Designing a small helical binder for YncA

This site poses a problem of mixed chemistry: oily and aromatic side chains lie among acidic and basic ones, so a binder must cover greasy surface while finding partners for the polar groups it buries. The target is the L-amino acid N-acyltransferase YncA from Thalassobaculum, and the binder is a three-helix protein of 68 residues. Every structure here is a computer model, and every outcome is predicted from those models rather than measured.

Target: MTDGRVIEGRDPTYRIRQARPDELHLLAEIDIAADRRFDATLHAAAVATYAPVQVDDLAAMQDAWRLWVATDGDGAPVAFAHTHTDSDTVLHLAQVSVHPDHAGHRLTDGFLKALIRYHQGRGIAEITLTTFRDVPWNAPYYARLGFAEIPDAEADADPHLGPRLVDQVAHGLPRDSRVAMRLVLGR

Starting binder: MYELSLFELRQQLDEMLDYLDEVREKSGDPEKTEEVYDEAVEVIKSMKISEKIKKFMIKELEEFMKKQ

A model of the two together, with the target as the first chain:
Amino acid sequence: MTDGRVIEGRDPTYRIRQARPDELHLLAEIDIAADRRFDATLHAAAVATYAPVQVDDLAAMQDAWRLWVATDGDGAPVAFAHTHTDSDTVLHLAQVSVHPDHAGHRLTDGFLKALIRYHQGRGIAEITLTTFRDVPWNAPYYARLGFAEIPDAEADADPHLGPRLVDQVAHGLPRDSRVAMRLVLGR
Amino acid sequence: MYELSLFELRQQLDEMLDYLDEVREKSGDPEKTEEVYDEAVEVIKSMKISEKIKKFMIKELEEFMKKQ
Repeated sequence: MTDGRVIEGRDPTYRIRQARPDELHLLAEIDIAADRRFDATLHAAAVATYAPVQVDDLAAMQDAWRLWVATDGDGAPVAFAHTHTDSDTVLHLAQVSVHPDHAGHRLTDGFLKALIRYHQGRGIAEITLTTFRDVPWNAPYYARLGFAEIPDAEADADPHLGPRLVDQVAHGLPRDSRVAMRLVLGR
Repeated sequence: MYELSLFELRQQLDEMLDYLDEVREKSGDPEKTEEVYDEAVEVIKSMKISEKIKKFMIKELEEFMKKQ
């Protein structure tokens, strides 16, 4: 078992740990539950275009120790986060998925604290992410957690961030709406 | 606002709720929390999505605001 922690803030019942191989189907069901919450108001066509996370992809992430879960007081997974190792020193936070019944408990903060705690002193020098630049719940929020914006020229030239940002533009997000950010870890 | 996929809409709603929770906890001032709620509603209204989806997302924010 990984070194899980109670999420700081309002509700101490949530714990963060790395995912186990025997619960990957439950994580895929979190994405399905989130879609079903929207499904009460959406046409079936909109739901059909969504590609939920595949169990085989989760298995690869879990085998690489890049898949984290948040659990409720009964130990049941209610959210997951996965990362990519962009280099020996750079970890990218790729996705956080939260079961809709557990939204609003700042589980992303919990995942970030767990990632920092686990990787501090183990070679990773920074954690990166991409987000919207100008809404208060995105870049300004991560800035309060210690992330700094990566200048656009640097992010665009980065062999991992650049292609991600290009892909986001290809999916309809104007480049100037997106920003890459980094959190520097101590050595 | 921009055209967002379903996945991006889910992420935005979750992040809005997290931020509302942070502001409510840290400020202790209902007026500051209401300002953030109002801003989130305006962002939702500016999105290039159906009115049905806008109403759903706003309802989720309203339900969160009723909770303590």

Each candidate is compared with the reference, the best design so far. Changes always refer to binder residues.

What follows from L4->M + M16->A, in the opening loop and first helix?

Prediction: The pair is expected to enhance affinity. Leucine 4 touches target F132, while the longer, flexible methionine also reaches L173. Alanine 16 still meets target W137 despite its small size. Better coverage of one greasy patch or less crowding at the other could explain the gain. Both changes enter the reference.

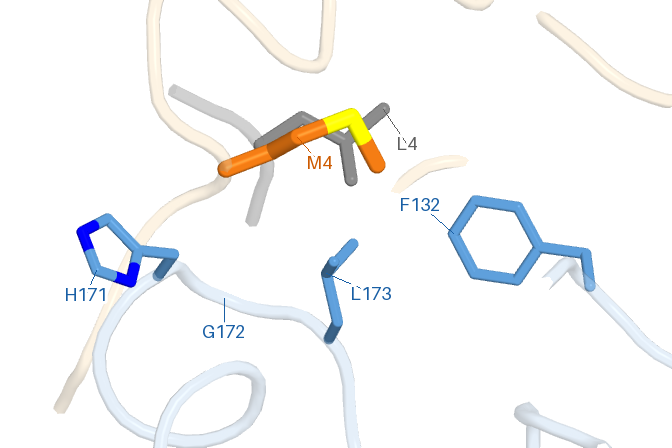
L4->M near target F132 and L173, with the old side chain gray, the new one orange and target residues blue. Throughout, dashed lines are the polar contacts of just the one model drawn; the description keeps to bonds found in a majority of the models.

How does A40->L + I53->V, in the second and third helices, compare?

Prediction: Affinity is expected to fall sharply. Position 40 still touches target W137 and position 53 still touches L42, so the contacts explain little. Leucine may crowd the tryptophan, or valine may fill its space less well.

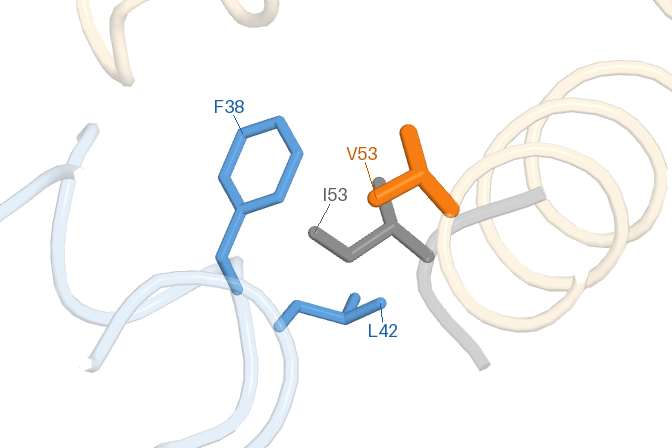
I53->V beside target F38 and L42.

What happens with S5->H + Q12->W, in the opening loop and first helix?

Prediction: This candidate is expected to reduce affinity greatly. Glutamine 12 rests against target F132 and hydrogen-bonds to W137 and N138. Tryptophan touches F132 and W137 but makes neither bond. Histidine 5 replaces a backbone-to-backbone bond to target H171 with another bond to that backbone. The whole binder shifts, perhaps to accommodate the bulk.

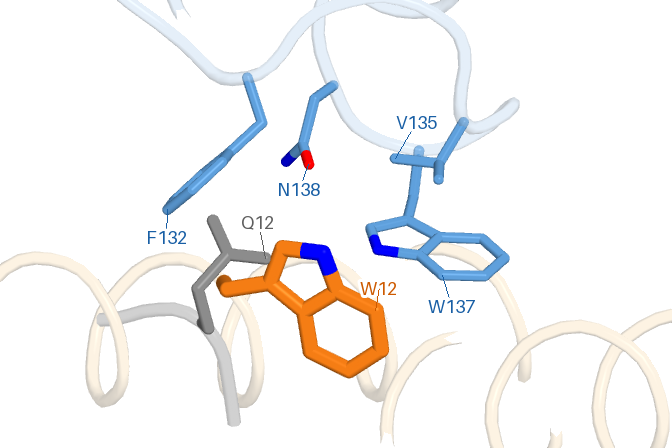
Q12->W among target F132, W137 and N138.

What is the effect of E8->I + L9->Y, neighbors in the first helix?

Prediction: Weaker binding is expected. Isoleucine 8 keeps glutamate's contact with target L173 and adds Q168, while tyrosine 9 keeps F38 and adds L173. However, binder M4 leaves target F132 and binder L13 leaves F38. The new contacts may come at the expense of better ones.

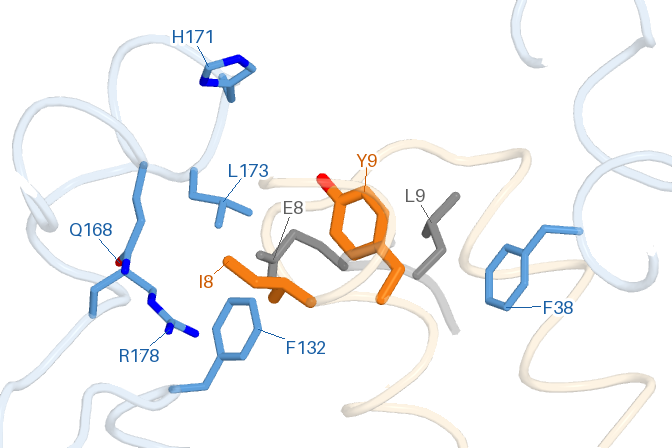
E8->I + L9->Y with target F38, Q168 and L173.

How does the first helix respond to Q12->K + D21->N?

Prediction: A large loss of affinity is expected, though the complex cannot be modelled reliably, so its contacts are unknown. In the reference, binder Q12 bonds to target W137 and N138, and binder D21 forms salt bridges with target R10 and R106. Lysine cannot accept hydrogen bonds and asparagine has no charge, so either change could be costly.

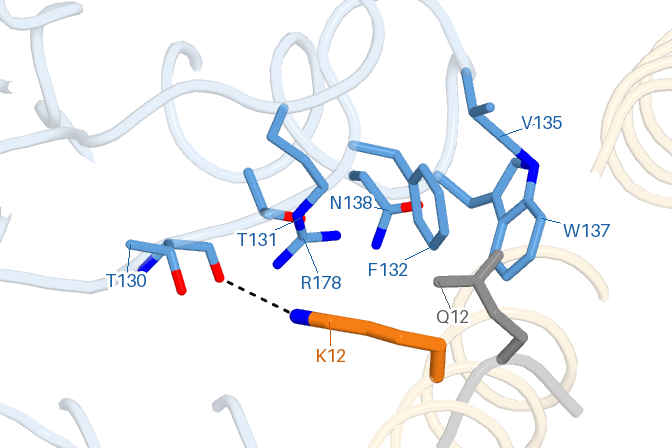
Q12->K near target F132, W137, N138 and R178.

What about L13->F + A16->V, a helical turn apart?

Prediction: Together they are expected to reduce affinity substantially. Phenylalanine 13 adds target R37 to leucine's contact with F38, and valine 16 stays against W137. Meanwhile, binder I53 loses target L42 and binder F56 loses R37, suggesting that the added bulk displaces the third helix.

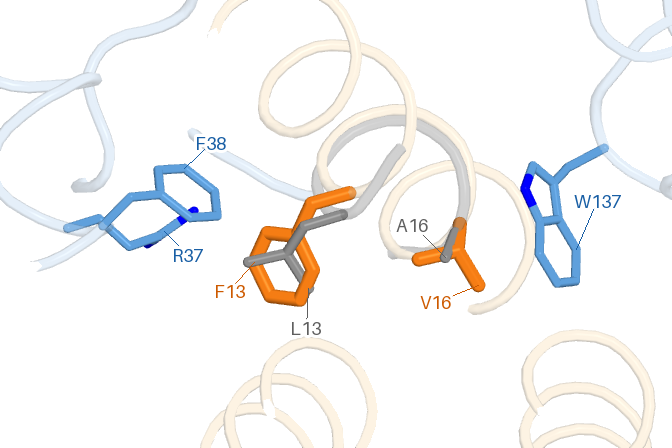
L13->F + A16->V against target R37, F38 and W137.

Where does R10->H + K52->R, in the first and third helices, leave the design?

Prediction: It is expected to reduce affinity. Binder R10 forms salt bridges with target D31 and D35. Histidine, shorter and mostly neutral, forms neither, although it bonds to the backbone of A34. Position 52 only grazes the target with either residue, making the lost charge pairing the likelier cause.

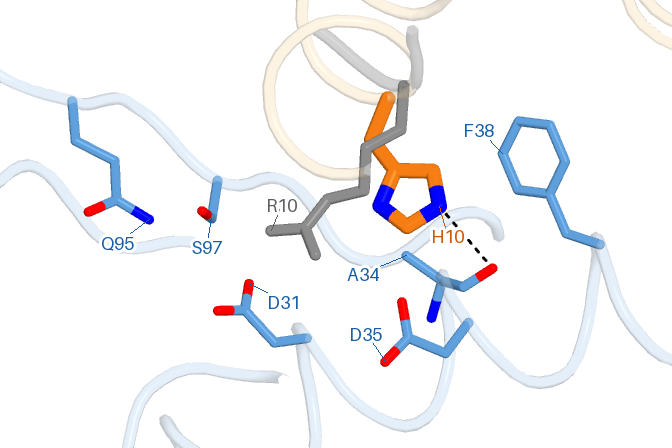
R10->H near target D31, A34, D35 and F38.

What comes of D14->N + E25->D + M47->F, in the first helix and a later loop?

Prediction: The combination is expected to enhance affinity. Asparagine 14 settles against target V98, which aspartate only brushes, and a neutral amide may be easier to bury there. Aspartate 25 retains the salt bridge to target R106 and also touches target R10. Phenylalanine 47 reaches target V135, whereas methionine has no lasting contact. Credit cannot be divided, and all three join the reference.

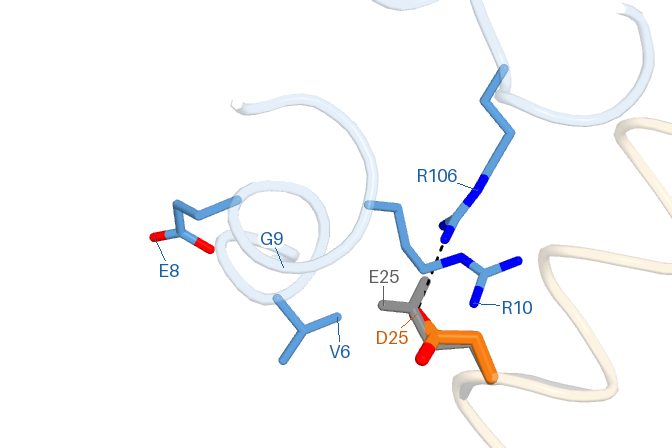
E25->D beside target R10 and R106.

How does R10->K + Q12->H + L17->I, all in the first helix, fare?

Prediction: Much weaker binding is expected. Lysine 10 preserves the salt bridges to target D31 and D35 but lacks arginine's hydrogen bond to S97. Histidine 12 bonds to target W137 but not N138, and isoleucine 17 moves closer to A103. Keeping the charge is not enough for this combination, perhaps because hydrogen-bond geometry also matters.

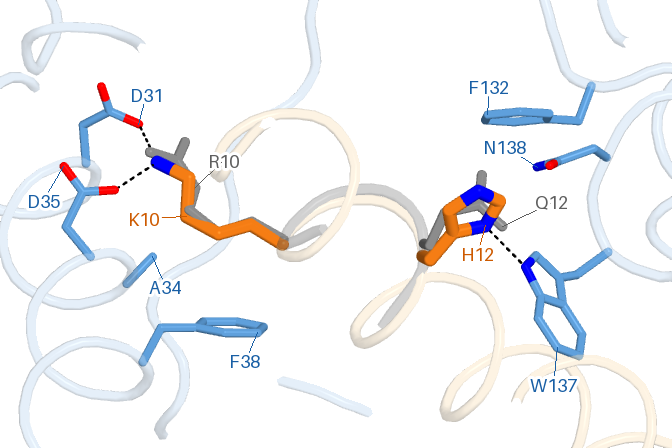
R10->K + Q12->H with target D31, D35, W137 and N138.

What results from L6->Y + M57->N, in the first and third helices?

Prediction: A steep drop in affinity is expected. Leucine 6 sits against target D35, F38 and Y50, and tyrosine loses D35. Asparagine 57 gives up methionine's faint contact with F38. Binder R10 and Q11 also lose their bonds to target S97 and V96. The ring may unsettle the first helix, or asparagine may destabilize the binder's fold.

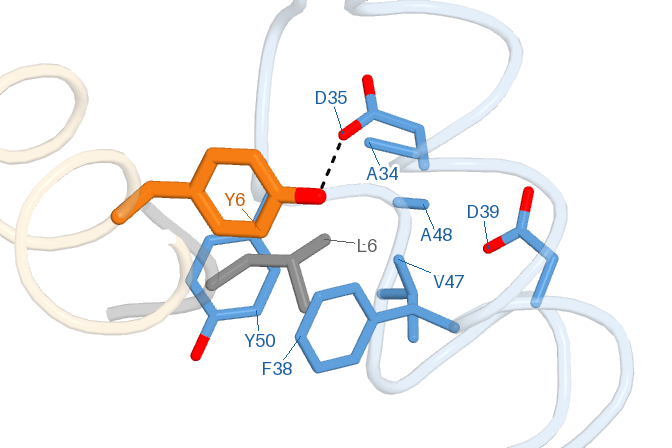
L6->Y among target D35, F38 and Y50.

How does F7->K + F47->Y, in the first helix and the later loop, affect the interface?

Prediction: Affinity is expected to stay about the same. Lysine 7 only skims target Y50 and Q95, where phenylalanine rests firmly, and tyrosine 47 loosens the contact with V135. Neither phenylalanine appears essential. The reference is kept.

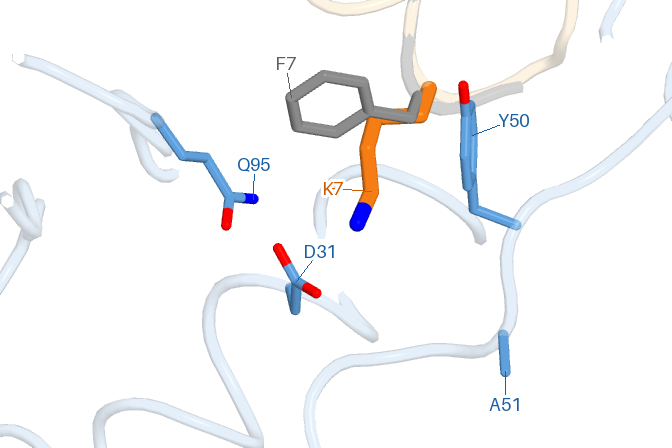
F7->K near target Y50 and Q95.

What does Q12->E + F56->H do across the first and third helices?

Prediction: These changes are expected to reduce affinity. Glutamate 12 has glutamine's shape but no side-chain hydrogen to donate, and it keeps the bond to target W137 while losing N138. Histidine 56 stays on target R37 and F38 but trades L42 for T41. Both changes add polarity beside aromatic rings, which may be unfavorable.

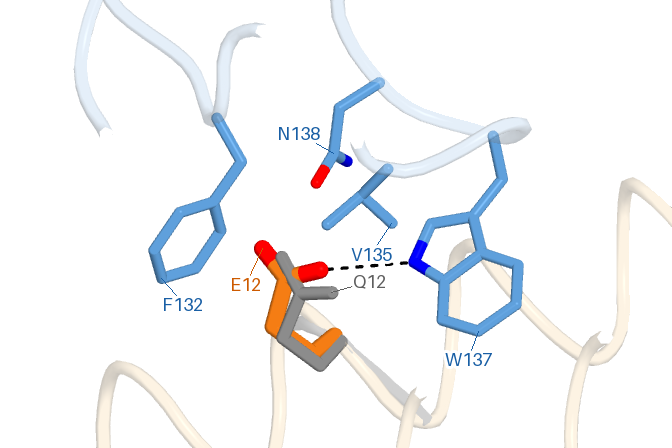
Q12->E beside target F132, W137 and N138.

What is the outcome of L6->M + N14->S in the first helix?

Prediction: Little difference in affinity is expected. Methionine 6 keeps leucine's partners and adds target V47, while serine 14 retreats from V98. The effects may cancel or both be small. Binder R10 also loses its bond to target S97, so that bond looks dispensable. The reference stands.

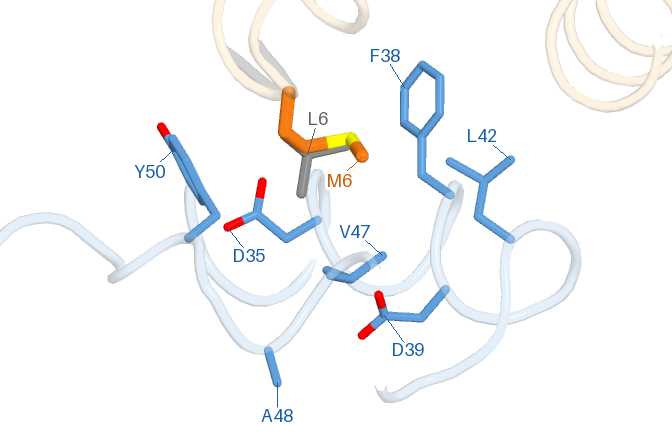
L6->M with target D35, F38, V47 and Y50.

How does R10->S + D18->T, along the same helix, turn out?

Prediction: It is expected to reduce affinity severely. Serine 10 loses the salt bridges to target D31 and D35. Aspartate 18 accepts hydrogen bonds from the backbone of target G104, H105 and R106, whereas threonine merely touches R106. Two polar anchors disappear together, which probably accounts for the loss.

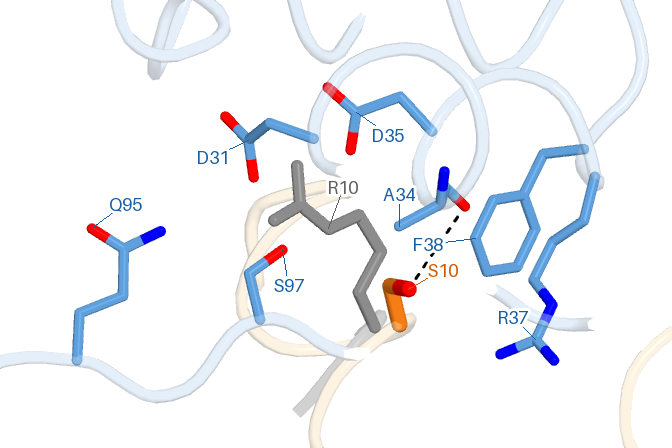
R10->S near target D31, A34, D35 and F38.

What happens when Q12->K + A16->V are paired in the first helix?

Prediction: Affinity is expected to decline steeply. Lysine 12 loses the bonds to target W137 and N138 and brings a positive charge near R178, which probably repels it. Valine 16 still touches W137. Both changes also appear in earlier heavy losses, but neither is tested alone.

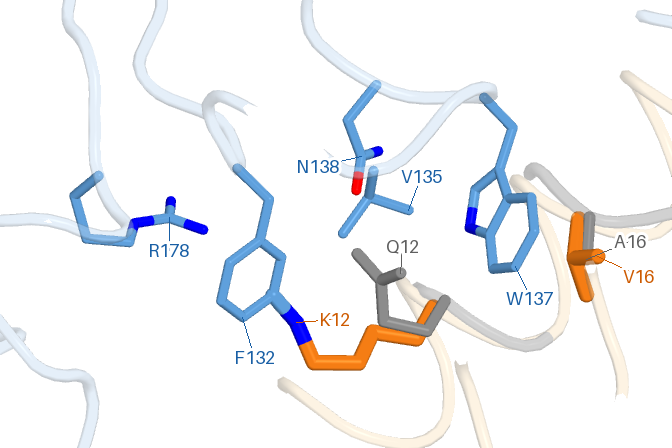
Q12->K + A16->V near target W137, N138 and R178.

What is the effect of Y2->P + E15->G, in the opening loop and first helix?

Prediction: This pair is expected to enhance affinity. Tyrosine 2 lies against target G172 and P174, while proline only brushes V169 through G172. Glycine 15 gives up glutamate's bonds to target N138 and Y142 and most of its contact with W137. Binder Q12, however, gains a backbone hydrogen bond to W137, so removing a side chain may let the helix sit closer. Both changes are carried forward.

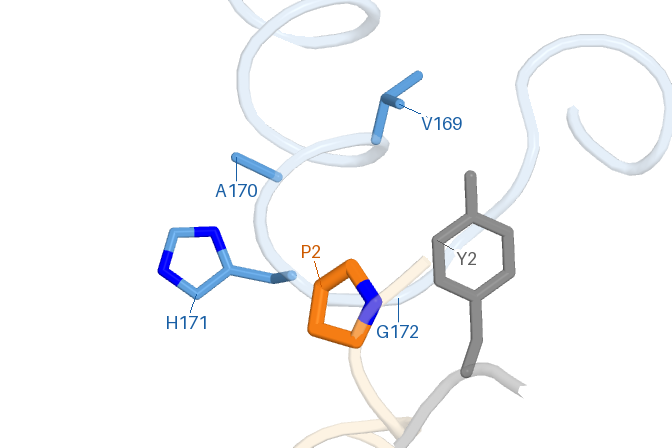
Y2->P beside target V169 through G172, with the old binder overlaid on the new pose.

How does P2->T + L17->I, in the same loop and helix, compare?

Prediction: No appreciable shift in affinity is expected. Threonine 2 makes firmer contact with target H171 and G172, as isoleucine 17 does with A103, without evident benefit. This suggests that the earlier loss involving L17->I comes from position 10 or 12. The reference is unchanged.

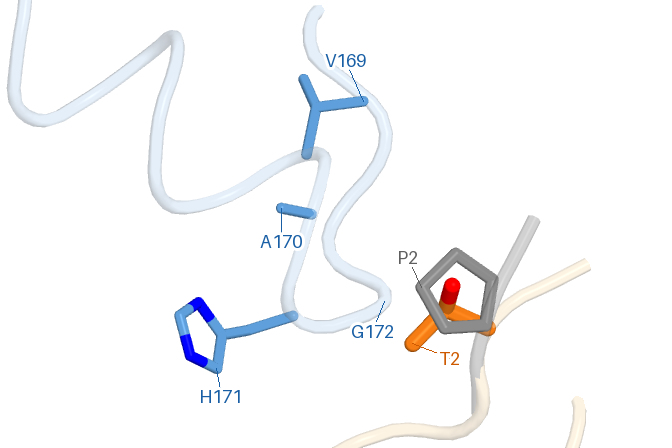
P2->T beside target H171 and G172.

What follows from D25->W + V43->A, in the first and second helices?

Prediction: The candidate is expected to reduce affinity. Tryptophan 25 exchanges the salt bridge to target R106 for contact with G9. Alanine 43 keeps target P136 and W137 but no longer reaches V135. Lost charge pairing, thinner hydrophobic cover or both may be responsible.

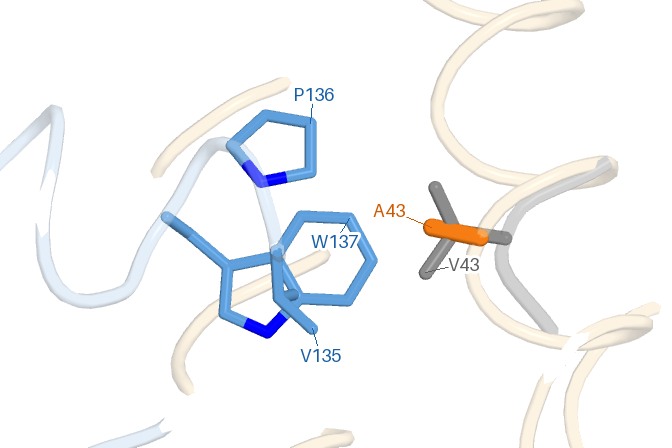
V43->A against target V135, P136 and W137.

The best design overall carries Y2->P + L4->M + D14->N + E15->G + M16->A + E25->D + M47->F. Its interface is modelled with confidence, and it is expected to bind much more strongly than the starting binder.

Final binder: MPEMSLFELRQQLNGALDYLDEVRDKSGDPEKTEEVYDEAVEVIKSFKISEKIKKFMIKELEEFMKKQ

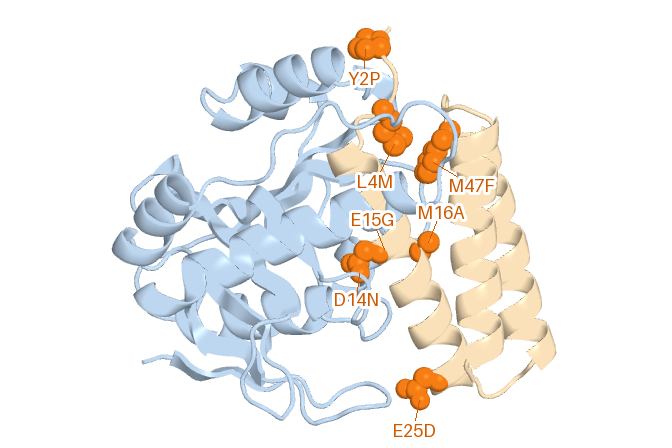
The final complex, with the target pale blue, the binder pale orange and side chains that differ from the start as orange spheres.

Since changes always come in groups, lessons about single positions are inferences. The predictions favor a first helix with well-matched polar anchors: arginine at binder position 10 for target D31 and D35, glutamine at 12 for W137 and N138, and aspartate at 18 for the backbone of G104 through R106. Acidic residues at binder positions 21 and 25 complement target R106.

Around these anchors, the predictions favor moderate hydrophobic side chains: methionine at binder position 4 for target F132 and L173, leucine or methionine at 6, and leucine at 9 and 13 for F38. Binder V43, I53 and F56 extend that cover. Near target W137, small residues at binder positions 15, 16 and 40 are preferred, while 2, 7, 17 and 47 appear tolerant. The models argue against added aromatic bulk at binder positions 6, 9, 12 and 13, a positive charge at 12 near target R178, and trading a polar anchor for extra surface contact.